# Nanobody swaps against an Aha1-like domain

The nanobody covers a surface of strands, neighbouring loops and a short helical stretch, where hydrophobic side chains lie among polar and acidic ones. The target is Activator of Hsp90 ATPase homologue 1/2-like C-terminal domain-containing protein. Every binding verdict comes from a predicted interface, so structures and outcomes alike are computed, not measured.

Target sequence: MESLFSHLAPDSEPQPEQSGELDPVVCTVVVPSPVAHAFMGFTDHPHLWWPMEDHSVYGAGSHVEFEENLILETADDGRTSIRGTIDDWQPPLSFHASWYLGSTAMWSTELRLAFRAVDGGTEVRLVHDGWEGAEHPAQTRANYAADWPGVLERYVRFMGGASE

Starting nanobody: QWQLVESGGGLVQAGGSLRLSCTASGFTFSDLNLGWYRQTAGNEREWVAFIIDVGYTNYADSVKGRFTISRDNAKNTVYLQMNSLKPEDTAVYYCAAAYPPGRRRGGDPRDYWGQGTPVTVSS

The predicted pose of the binder on its target:
């Protein structure tokens, strides 16, 4: 089984293991929609914006969705891979998830999304933390730090392209 | 103190079946993610299967269709039913447990491991 976030084949220089906790990955974007629409676009419609060709277990033709307490990737042939489980759900303002580091790992990290009204729309803040849950914490963090901006760019495009 | 105790390993002929059990104590078992790993001499531990707290399962490609992971929260036990065993399945099998981050408290280790149960599949 292969993961889009292949943390064992790094694209970046490995970082030394720190004696304390690694910093969170923090990404912030703004979408030109009210808070409830921004939340719904993120959670109800990831199948429309998630970049499956670059950031998926199964590649193009699969999709990501929030279903019950799960964040799932489903392939064309019905195979599924869990991306996360919802730990706290507070629409339209925030959710917290346990985020799995690929379909082969039962260890998880913490993913937090927050949605806040700002001038011009909604600020969406993604915080990914809990790197001690990864087999290679520094490398895994570095991979996600590199990848999350591209994932969120697709979300921004979807929200800006779909609504004015 | 916590324990993870595996049982059910042994010697079996190719094509046979075994059921491994792992009984956990000292945990909030229903909150645990649980998995089975295996290791041959001189190699790293290899993931076999996992089951998360809400019951979703996944398997390594090499065992998919032959092995089934399940849990019984009332008995604090996770199982691995191994069918159609092959000599390549010979290994020491380890039970592993981890709390998701939302359940993990400060000072908790990332993961918990049993001592392992050997499985030998003869030709």

Numbering is sequential along each chain and follows no antibody scheme. Each mutant is made from, and compared with, the working design, meaning the best so far. Initially that is the starting nanobody, which has no reliable placement on the target.

## p.Tyr56Asn/p.Arg104Gly

With p.Tyr56Asn/p.Arg104Gly, the binder is predicted to hold the target less firmly. CDR2 loses an aromatic ring and CDR3 a positive charge. Neither design docks reliably, so contacts cannot explain the result.

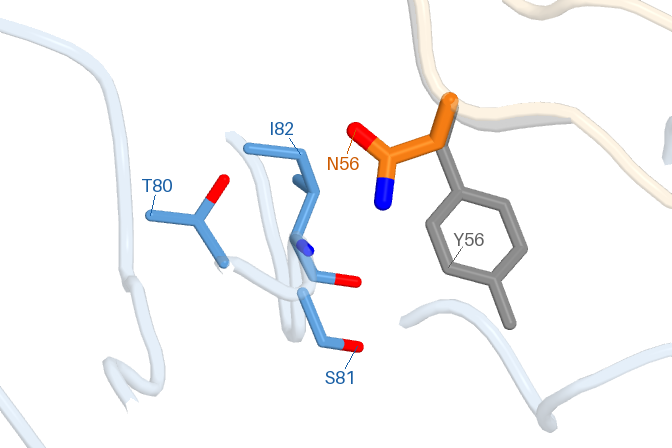
Binder p.Tyr56Asn, with the old binder laid onto the new pose, shows the old side chain in gray, the new in orange, and target Thr80, Ser81 and Ile82 in blue. Here and below, any dashes link polar atoms that lie close in one sampled model; the text follows the consensus of the predictions, so the two can differ.

## p.Asn33Ser/p.Leu34Ile

Applied to this binder, p.Asn33Ser/p.Leu34Ile is predicted to be detrimental to binding. These CDR1 swaps shorten a polar side chain and move a hydrophobic branch nearer the backbone. Placement remains uncertain, leaving the cause unknown.

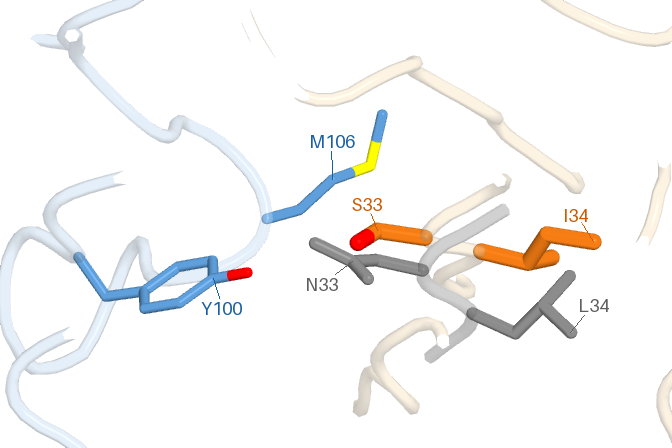
Binder p.Asn33Ser/p.Leu34Ile is shown with target Tyr100 and Met106.

## p.Ala96Tyr/p.Asp111Ser

There is reason to expect that p.Ala96Tyr/p.Asp111Ser makes binding weaker. CDR3 gains bulk at one end and loses a negative charge near the other, again with no dependable contacts to interpret.

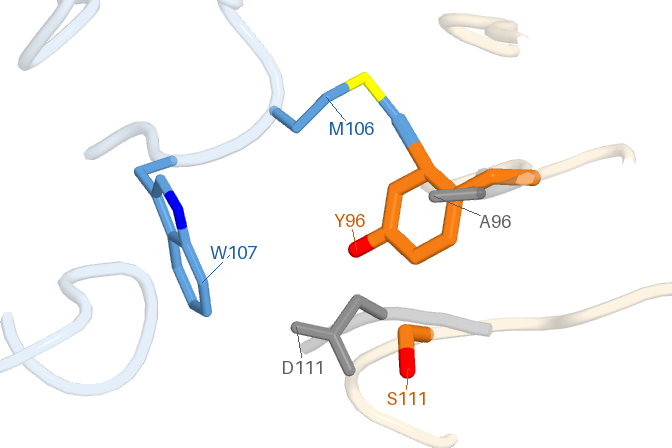
Binder p.Ala96Tyr/p.Asp111Ser is shown with target Met106 and Trp107.

## p.Ile52Leu

The p.Ile52Leu mutant's predicted affinity increases. A credible complex emerges, in which Leu52 of CDR2 rests against target Ile82, Tyr100 and Met106. Leucine matches isoleucine in size but branches farther from the backbone, which may suit the shape of this hydrophobic patch. The mutant becomes the working design.

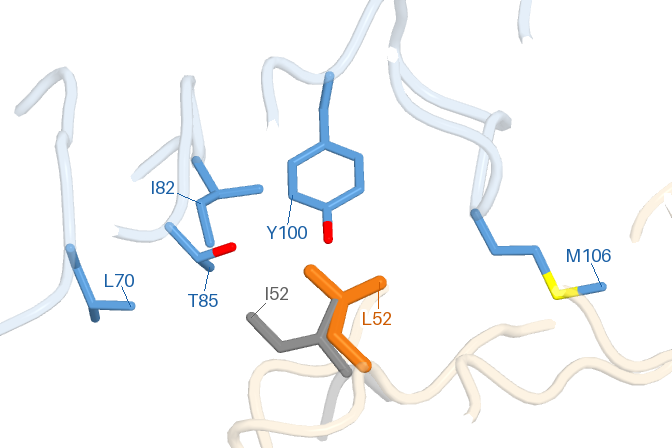
Binder p.Ile52Leu is shown with target Ile82, Tyr100 and Met106.

## p.Leu34Phe/p.Tyr56Phe

The binder is changed by p.Leu34Phe/p.Tyr56Phe, and the predicted consequence is impaired binding. Beforehand, Leu34 in CDR1 only grazes target Met106, while binder Tyr56 leans on target Ile82 and hydrogen-bonds to the backbone of Thr80 and Ile82. The mutant has no clear docking position. Losing the tyrosine hydroxyl could matter, as could the added bulk at position 34.

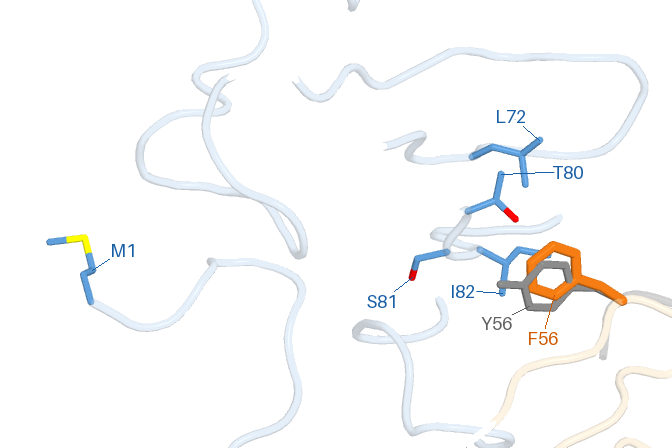
Binder p.Tyr56Phe is shown with target Leu72, Thr80 and Ile82.

## p.Arg104Ser/p.Arg110His

Due to p.Arg104Ser/p.Arg110His, the modelled interaction is undermined. In the working design's CDR3, Arg104 forms a salt bridge with target Glu132. Binder Arg110 lies against target Trp107 and Gly133 and hydrogen-bonds to the Ala134 backbone. Neither replacement has arginine's reach or dependable charge, which may be why the placement becomes uncertain.

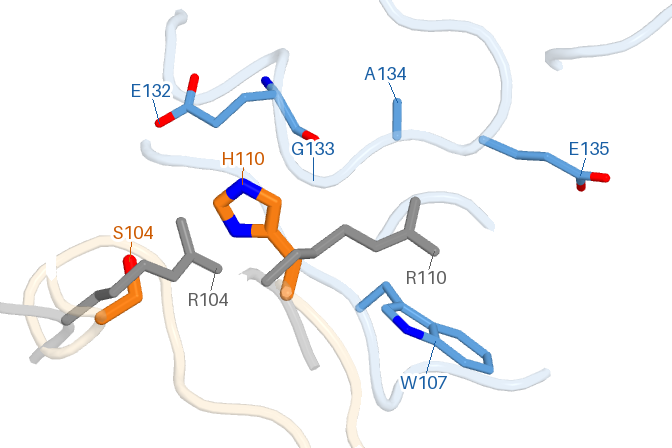
Binder p.Arg104Ser/p.Arg110His is shown with target Trp107, Glu132, Gly133 and Ala134.

## p.Leu52Met/p.Asp111Gly

With p.Leu52Met/p.Asp111Gly, the binder is expected to grip the target less firmly. The swaps replace Leu52, seated on target Ile82, Tyr100 and Met106, and Asp111, which meets target Trp107. No convincing complex remains. Methionine's flexible side chain and glycine's flexible backbone could each loosen the fit.

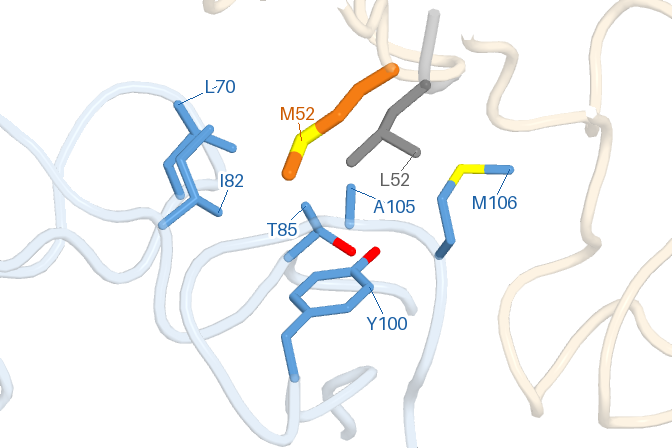
Binder p.Leu52Met is shown with target Ile82, Tyr100 and Met106.

## p.Gly35Phe/p.Pro109Arg

Applied to the working design, p.Gly35Phe/p.Pro109Arg is predicted to benefit binding. In CDR1, Gly35 hardly reaches target Met106, whereas Phe35 presses against both Ala105 and Met106. Position 109 in CDR3 makes no lasting target contact before or after. The ring plausibly fills a gap, though neither swap is tested alone.

Elsewhere, binder Tyr37 gains contact with target Met106, binder Phe50 exchanges target Met106 for Ile82, and binder Asn58 gains a hydrogen bond to the target Thr80 backbone. Binder Asn33 loses its packing and hydrogen bond with target Met106. Both swaps are carried forward with Leu52.

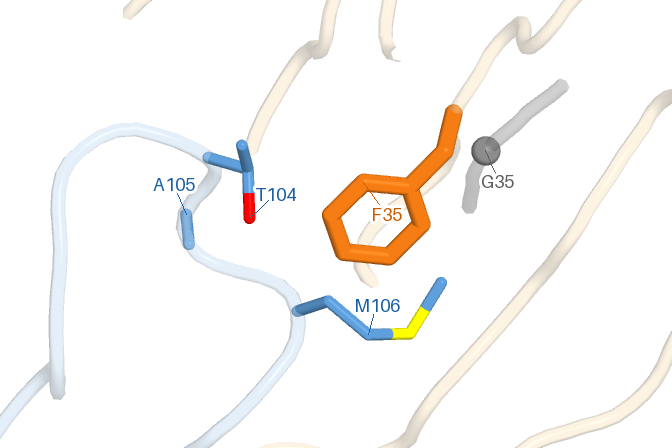
Binder p.Gly35Phe is shown with target Thr104, Ala105 and Met106.

## p.Phe50Trp/p.Val54Asn

There is reason to expect that p.Phe50Trp/p.Val54Asn makes binding much weaker. In CDR2, Phe50 sits against target Ile82, Thr104 and Ala105, while Val54 skims target Asn69, Leu70 and Thr85. The mutant cannot be placed with confidence. Tryptophan may be too large here, although the newly polar position 54 could also contribute.

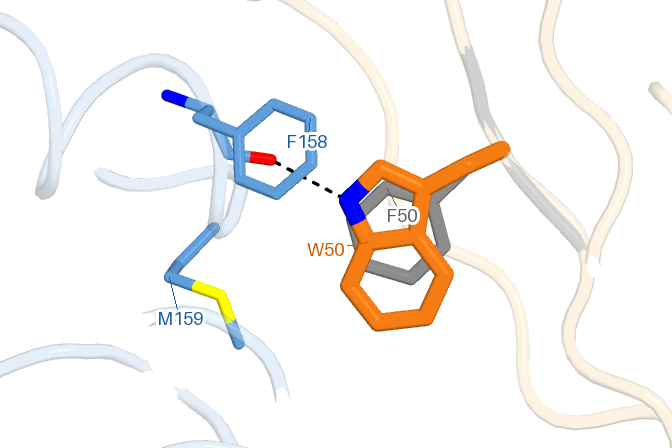
Binder p.Phe50Trp is shown with target Phe158 and Met159, the old binder laid onto the new pose.

## p.Phe50Tyr/p.Gly102Arg

The p.Phe50Tyr/p.Gly102Arg mutant's computed affinity decreases sharply. One swap adds a hydroxyl to the ring facing target Ile82, Thr104 and Ala105. The other puts a long, charged side chain where CDR3 brushes target Asp87 and Ser98. Crowding at either site might explain why docking becomes unreliable.

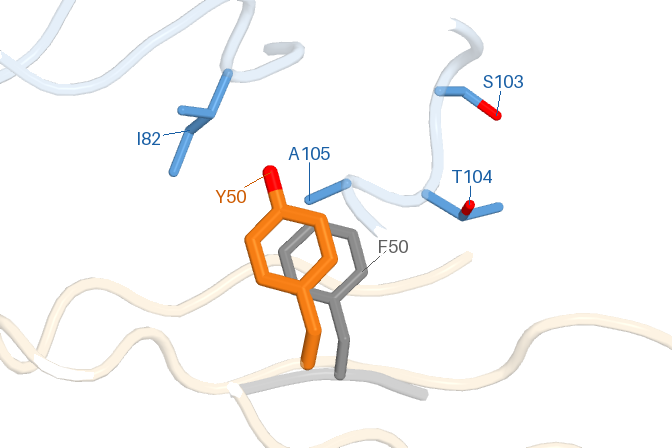
Binder p.Phe50Tyr is shown with target Ile82, Thr104 and Ala105.

## p.Asn58Phe/p.Gly102Glu

The binder is changed by p.Asn58Phe/p.Gly102Glu, and what follows is a large predicted impairment. Phenylalanine's side chain cannot reproduce the hydrogen bond from Asn58 in CDR2 to the target Thr80 backbone, and binder Glu102 may be repelled by target Asp87. Without a trustworthy complex, both explanations stay tentative.

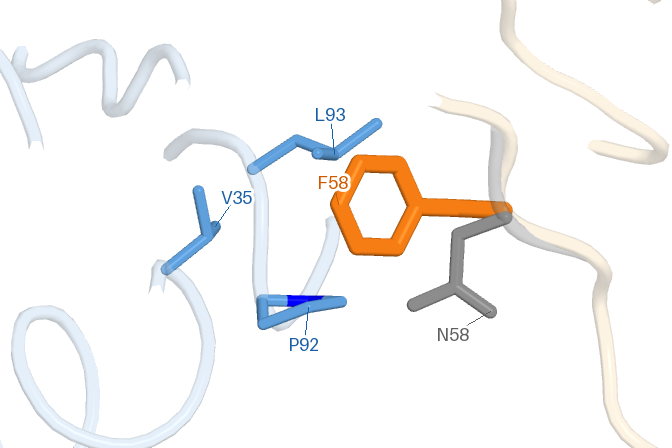
Binder p.Asn58Phe is shown with target Val35, Pro92 and Leu93, the old binder laid onto the new pose.

## p.Phe50Tyr/p.Tyr56Arg

Due to p.Phe50Tyr/p.Tyr56Arg, the predicted interaction is severely undermined. Both original rings touch target Ile82, and binder Tyr56 also meets target Leu72 and hydrogen-bonds to Thr80. The mutant lacks a settled position, perhaps because extra polarity and charge suit this largely hydrophobic surface poorly. Binder Tyr50 appears in two poor mutants, but never alone.

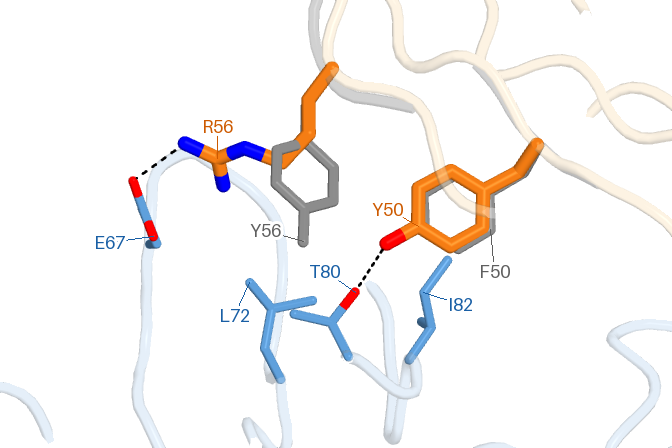
Binder p.Phe50Tyr/p.Tyr56Arg is shown with target Glu67, Leu72, Thr80 and Ile82, the old binder laid onto the new pose.

## p.Phe35Ser/p.Gly102Asp

With p.Phe35Ser/p.Gly102Asp, the modelled binder holds the target far less firmly. Serine removes the ring covering target Ala105 and Met106, and aspartate puts a negative charge at a position near target Asp87. Either could account for the loss of a well-defined complex.

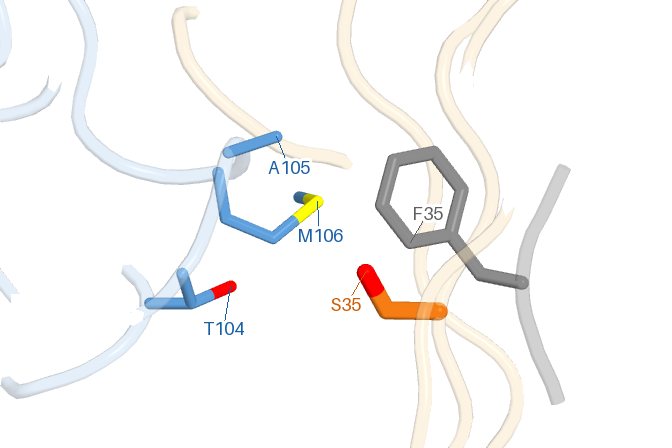
Binder p.Phe35Ser is shown with target Thr104, Ala105 and Met106.

## p.Leu52Ile

Applied alone, the reversion p.Leu52Ile is predicted to be highly detrimental to binding. Binder Leu52 rests on target Tyr100 in the working design, and with isoleucine the placement is uncertain again. Single swaps in both directions now favor leucine, suggesting that shape matters here beyond hydrophobicity.

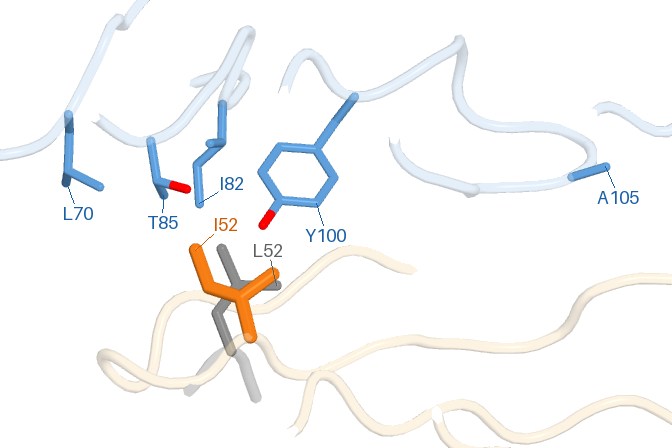
Binder p.Leu52Ile is shown with target Leu70, Ile82 and Tyr100.

## p.Pro101Gly/p.Gly102Ala

There is reason to expect that p.Pro101Gly/p.Gly102Ala makes binding much stronger. In CDR3, Pro101 lies against target Ser98, Ser108, Thr109 and Glu110, whereas Gly101 hydrogen-bonds through its backbone to Ser98 and Ser108. Binder Ala102 turns glycine's glancing contact into packing against target Asp87, His96 and Ser98, and its backbone also bonds to Ser98.

Binder Arg104 gains a hydrogen bond to the target Ser108 backbone. Binder Tyr56 reaches target Leu70 but loses its bond to the Thr80 backbone. Removing proline frees a backbone NH and may let the loop settle, while alanine's methyl may fill a small space. Their contributions cannot be separated, and both swaps are kept.

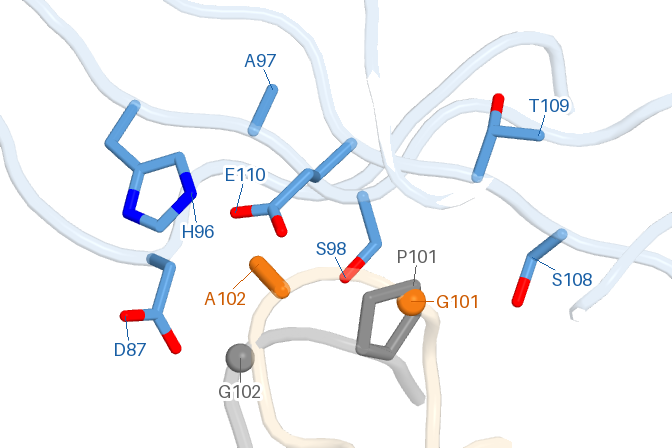
Binder p.Pro101Gly/p.Gly102Ala is shown with target Asp87, His96, Ser98 and Ser108.

## p.Gly35Phe/p.Ile52Leu/p.Pro101Gly/p.Gly102Ala/p.Pro109Arg

This combination is the best design overall, with a confidently modelled interface and far better predicted binding than the start.

Final sequence: QWQLVESGGGLVQAGGSLRLSCTASGFTFSDLNLFWYRQTAGNEREWVAFILDVGYTNYADSVKGRFTISRDNAKNTVYLQMNSLKPEDTAVYYCAAAYPGARRRGGDRRDYWGQGTPVTVSS

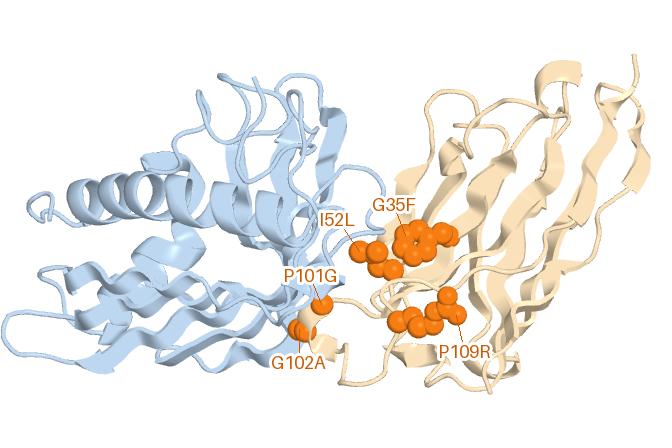
The whole final complex shows the target in pale blue and the binder in pale orange, with side chains that differ from the start as orange spheres.

The predictions favor well-fitted hydrophobic side chains over target Ile82, Tyr100, Ala105 and Met106. Binder Leu52 has the clearest support, accompanied by Phe35 and Phe50, while framework Tyr37 and Trp113 also meet target Met106. Binder Tyr56 supplies both a ring for packing and a hydrogen bond to target Thr80.

In CDR3, they favor small residues, Gly101 and Ala102, whose backbones can bond to target Ser98. Arginines complete the interface: binder Arg103 pairs with target Asp87, binder Arg104 bonds to the target Ser108 backbone, and binder Arg110 lies on target Trp107 while bonding to the Ala134 and Glu135 backbones.

The firmest thing to avoid is isoleucine at binder position 52. On the weaker evidence of paired swaps, the predictions also disfavor larger rings at 50, long or charged side chains at 102, and giving up binder Phe35, Tyr56, Asp111 or the arginines at 104 and 110.